Biochemist: The target is the HVO-0234-like beta-propeller domain-containing protein from Haloferax: MADFDLSIDEKRVYADKTGKKTVYVAASVGVVGVDVSDNLVGGFRIDHRCDPRDVAGSPGEVAVATADDVLLVQGDDYHELGFGPTTTVGFHRNRVVAADETGRIARFDESGWTDIGEVGEVRALDGSLVAAEDGVYRISDEGLTHVGLDDAHDVSDPAGRLGAAEGTPLAATEFGLYTLGNGWMDAIDGRMTAVASMPDGRAHAVGPDGIVSREGEVWVSDPIPMDETVVALAHDARAVYAVTDVGTFCVRTTASDWRTQVLGLDAVGVAVR

The starting minibinder is: GPIFSEEEERIIVEVTEILAGVSTALQNGIVIDELEEALDESEEALLALDPKNEDAEKLLLAAGQLRYTWYQKKKAQ

Structural biologist: Every structure and every change in binding here comes from prediction, not measurement.

Biochemist: The first design is E43Q, in the binder's second helix, where E43 rests against target V29. What happens?

Structural biologist: Computed binding goes up sharply, and the mutation is kept. Q43 rests against V29 too, so the contacts don't explain the gain. Shedding a negative charge may help against a target rich in acidic residues.

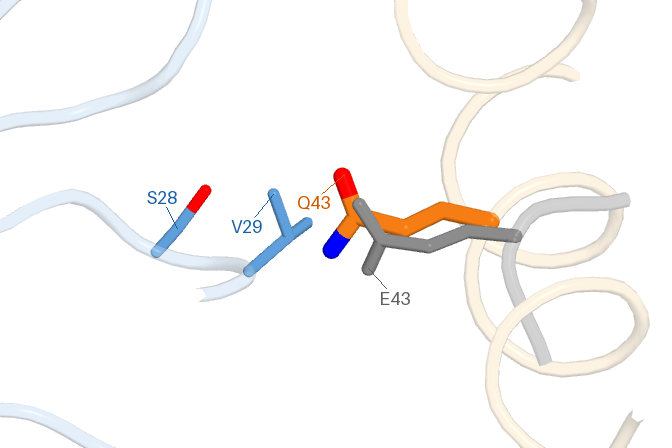
Binder mutation E43Q beside target S28 and V29, with the old side chain gray, the new one orange and target residues blue. In every panel, a dashed line is a polar contact in that particular model; the text goes by what most predictions agree on, which may be fewer bonds.

Biochemist: And Q65W, in the third helix? Q65 hydrogen-bonds to the backbone of target V262.

Structural biologist: Predicted affinity is much lower than for the E43Q design. Tryptophan lies against V262, but the hydrogen bond is gone. That stretch of backbone probably needs a polar partner more than extra bulk.

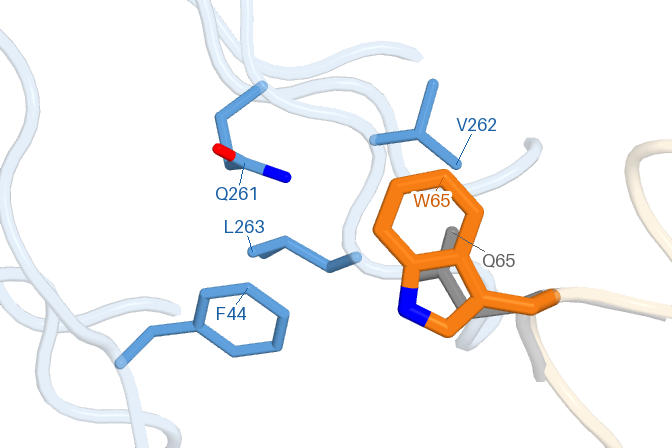
Q65W with target F44, Q261, V262 and L263.

Biochemist: What about D50Q? D50, in the loop before the third helix, only grazes target R49.

Structural biologist: The calculation disfavors it. Q50 is just as peripheral, while binder E57 loses its hydrogen bond to the backbone of target I46. The effect may be indirect, through the loop's shape.

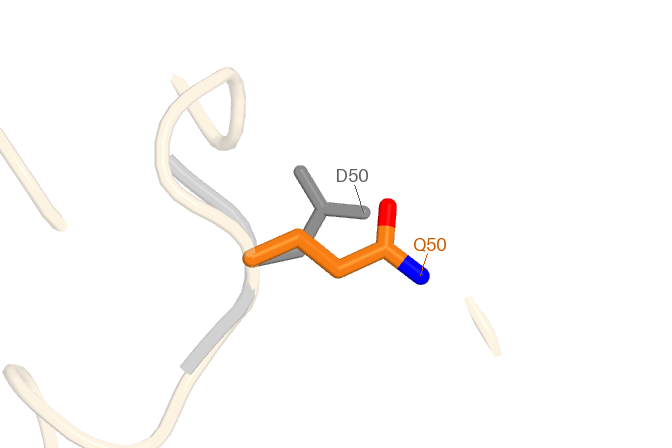
D50Q, with no target residue near enough to draw.

Biochemist: Next is I32T/Y71R. I32 is a loop residue with no lasting target contact, and Y71, in the third helix, leans on target V246.

Structural biologist: Computed binding goes up a great deal, so both join E43Q in the best design so far. T32 makes no lasting contact either. R71 still leans on V246 and adds a salt bridge to target D266, though binder Q72 loses its hydrogen bond to target E228. The charge pair is a plausible cause, but this design can't separate the two mutations.

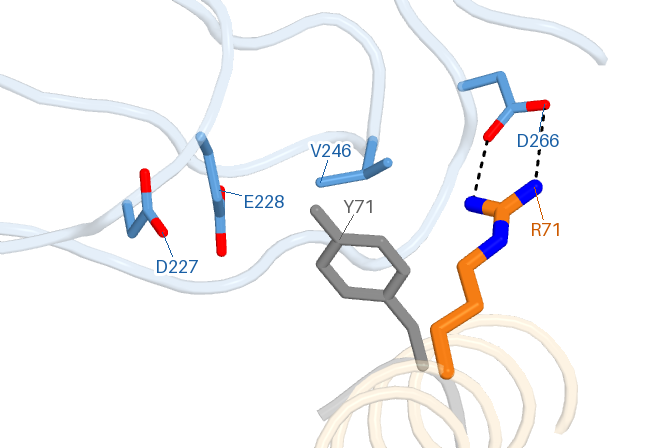
Y71R with target D227, E228, V246 and D266.

Biochemist: How does Y68F fare? Y68, also in the third helix, hydrogen-bonds to target E228 and sits against E228, V246 and V262.

Structural biologist: Predicted affinity is lower. Phenylalanine keeps those neighbors but has no hydroxyl to offer E228, which suggests the hydrogen bond adds something beyond the ring's fit.

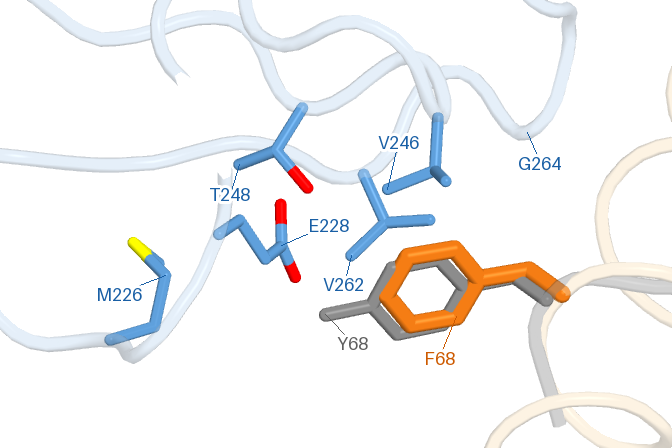
Y68F among target M226, E228, V246, T248, V262 and G264.

Biochemist: Now E57V/R71D. E57, in the third helix, touches target I46 and hydrogen-bonds to its backbone, while R71 touches V246 and pairs with D266.

Structural biologist: This pair is strongly disfavored by the calculation. The binder can't be placed reliably, so there are no new contacts to read. An aspartate could repel D266, and valine's side chain can't hydrogen-bond, but either mutation or both may be responsible.

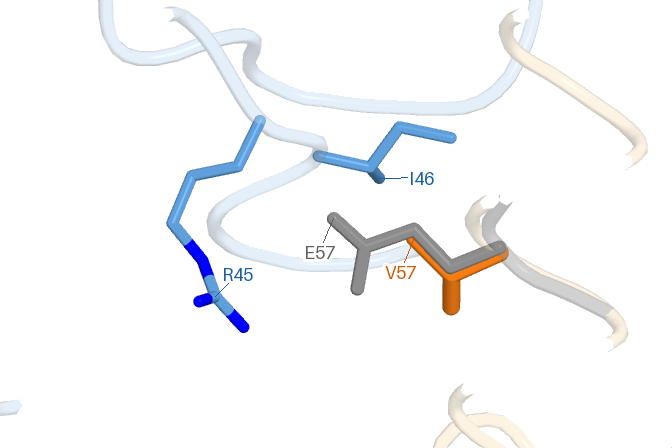
E57V overlaid on the earlier design's pose, with target R45 and I46.

Biochemist: What does R71L do at that same spot by target V246 and D266?

Structural biologist: Computed binding goes down. Leucine keeps the V246 contact but forms no salt bridge. Since T32 is still present, this points to a contribution from the arginine itself.

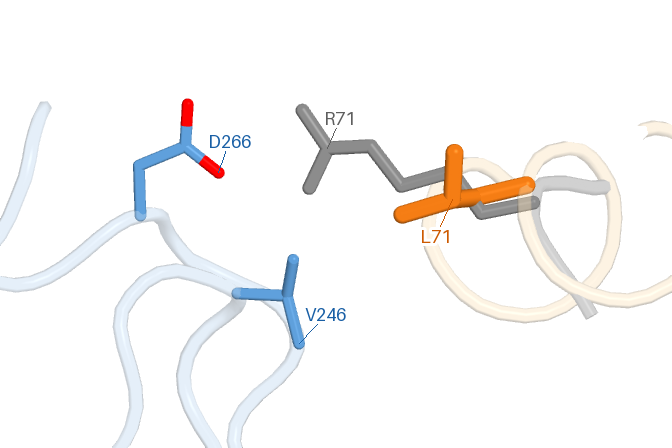
R71L with target V246 and D266.

Biochemist: And L46D, in the second helix? L46 just brushes target R49.

Structural biologist: Predicted affinity is about the same, and leucine stays. Despite its opposite charge, D46 also only brushes R49, perhaps too loosely to matter.

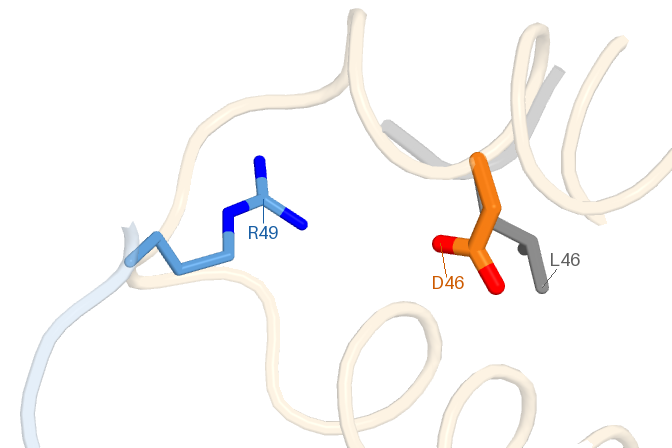
L46D near target R49.

Biochemist: Its neighbor L47 lies against target V29 and R49. What comes of L47Y?

Structural biologist: The calculation has no real preference, so it isn't adopted. Y47 keeps those contacts and hydrogen-bonds to the backbone of target C50, and the binder's backbone at 46 and 47 hydrogen-bonds to R49. Meanwhile binder L60 loses touch with R49, so gains and losses may cancel.

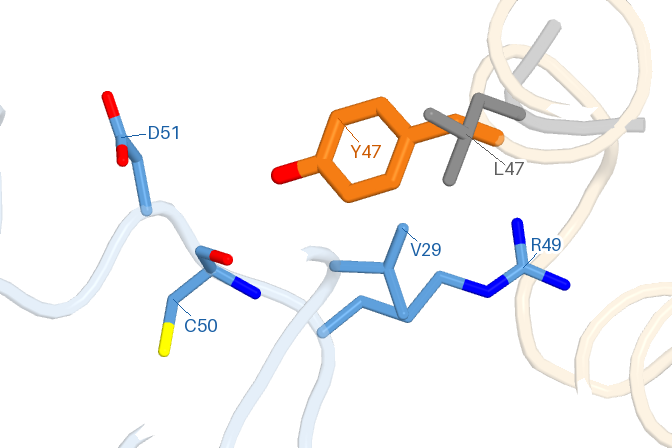
L47Y with target V29, R49, C50 and D51.

Biochemist: Then L49F/D50P, in the binder's loop, where both old residues only skim target R49?

Structural biologist: Computed binding hardly moves, and neither is carried forward. F49 hydrogen-bonds to R49 through its backbone, P50 stays marginal, and binder L61 reaches target R45. Against that, E57 loses its hydrogen bond to I46, and L60 its contact with R49. It looks like an even exchange.

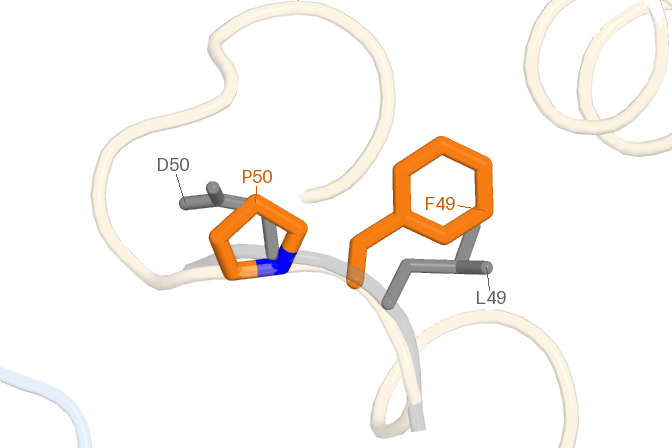
L49F/D50P, with no target residue within drawing range.

Biochemist: What about R71M, replacing the arginine that touches target V246 and pairs with D266?

Structural biologist: Predicted affinity is lower. M71 touches V246 without the salt bridge. Elsewhere, binder E57 trades its I46 hydrogen bond for a salt bridge to target R49, L61 meets R45, and Q43 leaves V29. As with leucine, a hydrophobic chain seems a poor substitute for the positive charge.

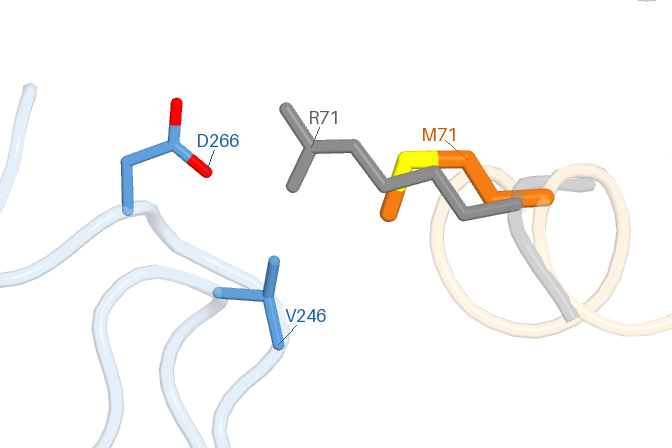
R71M with target V246 and D266.

Biochemist: Next is L60F, in the third helix. L60 nestles against target I46 and R49.

Structural biologist: It is disfavored by the calculation. F60 keeps I46, gives up R49 and reaches target V29 and L265, and binder L61 also meets L265. But Q43 comes off V29 and R71 off V246, so the larger ring may shift how the binder sits.

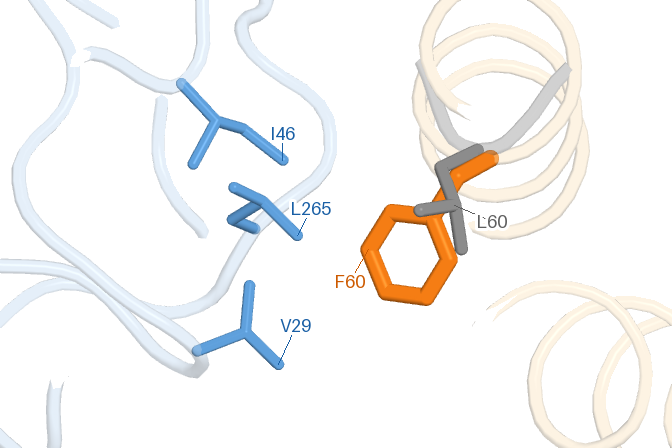
L60F with target V29, I46 and L265, the old binder overlaid on the new pose.

Biochemist: And P51I/Q65F? P51, in the loop, rests on target R49, and Q65 has its hydrogen bond to the V262 backbone.

Structural biologist: Computed binding goes down. I51 still rests on R49, though binder L60 no longer does, and F65 touches V262 without a hydrogen bond. That echoes Q65W, but losing the proline could contribute too.

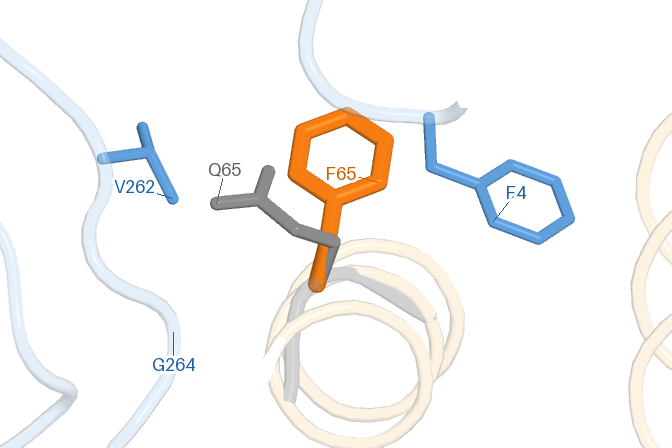
Q65F with target F4, V262 and G264, the old binder overlaid on the new pose.

Biochemist: How about L60W, where leucine touches target I46 and R49?

Structural biologist: Predicted affinity is far lower. W60 contacts V29, I46 and L265, and again binder Q43 and R71 lose their hold on V29 and V246. The bigger ring does worse than phenylalanine, which suggests limited room.

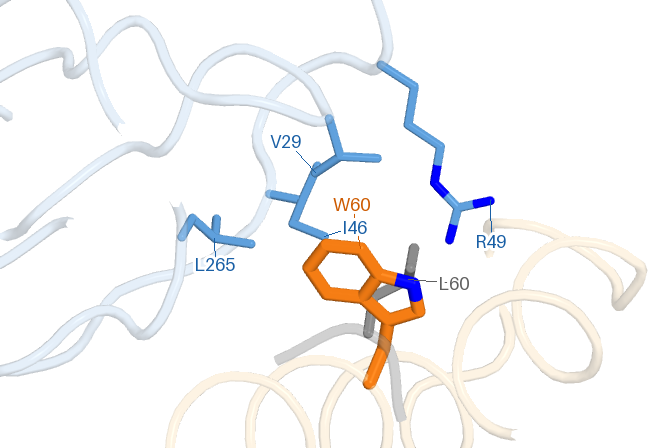
L60W with target V29, I46, R49 and L265.

Biochemist: Now E57N. The glutamate lies against target I46 and hydrogen-bonds to its backbone.

Structural biologist: The calculation favors it, and it joins the best design so far. N57 touches both I46 and R49, and hydrogen-bonds to R49 instead. Binder L61 gains target R45 and L265, while Q43 leaves V29 and R71 leaves V246. Those same losses accompanied the aromatics at 60, so they seem not to be decisive alone. The shorter, neutral side chain may let this helix settle better.

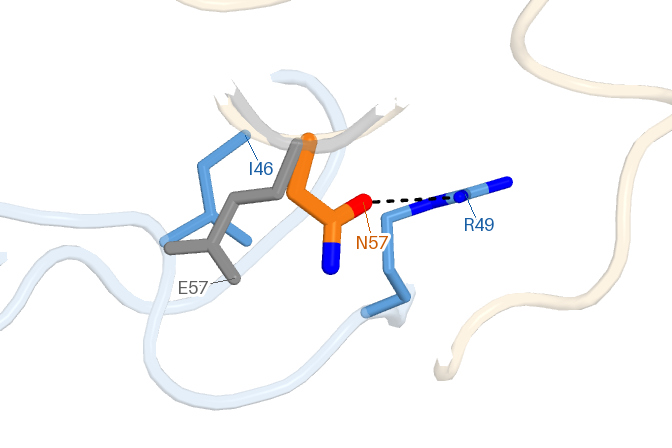
E57N with target I46 and R49, the old binder overlaid on the new pose.

Biochemist: And S23D, in the first helix? S23 has no persistent contact with the target.

Structural biologist: Computed binding is essentially unchanged from the E57N design, and serine stays. D23 makes no persistent contact either, which likely explains the indifference.

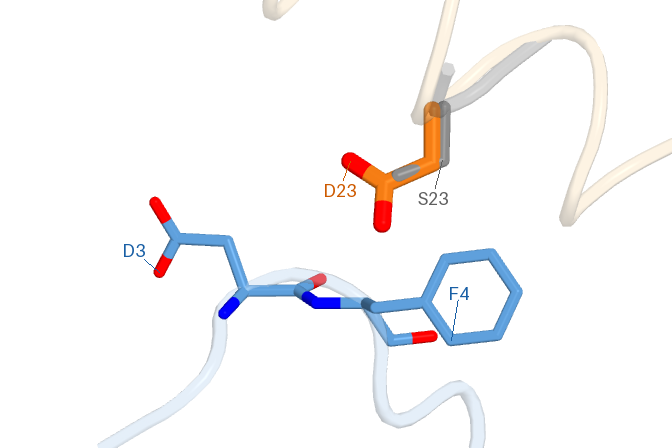
S23D with target D3 and F4.

Biochemist: Which design comes out best overall?

Structural biologist: The one carrying I32T/E43Q/E57N/Y71R, with a confidently modelled interface and far higher predicted affinity than the start. Its sequence is: GPIFSEEEERIIVEVTEILAGVSTALQNGIVTDELEEALDESQEALLALDPKNEDANKLLLAAGQLRYTWRQKKKAQ

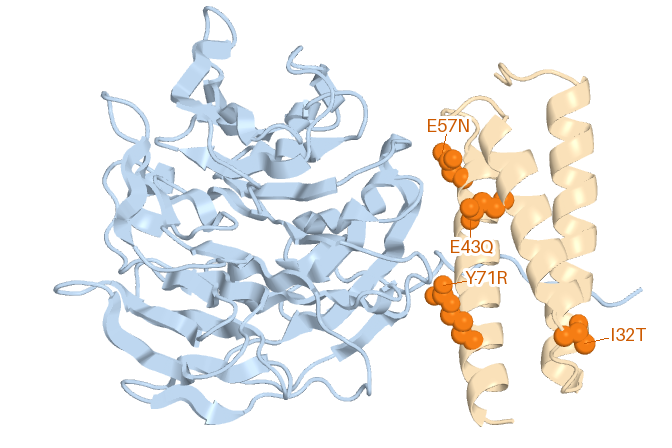
The final complex, with the target pale blue, the binder pale orange and side chains that differ from the start as orange spheres.

Biochemist: So what does this target want from a binder?

Structural biologist: The predictions favor an interface carried mainly by the third helix. At one end, they favor a small polar amide at binder position 57 for target R49, and leucine at 60 against I46 and R49. Binder L61 covers target F44, R45, I46 and L265, while L47 rests on V29 and P51 on R49, though no single mutation tests 51 or 61.

Further along, they favor glutamine at 65 for the V262 backbone, tyrosine at 68 to hydrogen-bond to E228 while touching V246 and V262, and arginine at 71 opposite D266. Glutamine is preferred to glutamate at 43, even without a contact in the final model. They disfavor aromatic rings at 60 or 65, removing the hydroxyl at 68, glutamine at 50, and trading the positive charge at 71 for a hydrophobic side chain or, probably, an acid.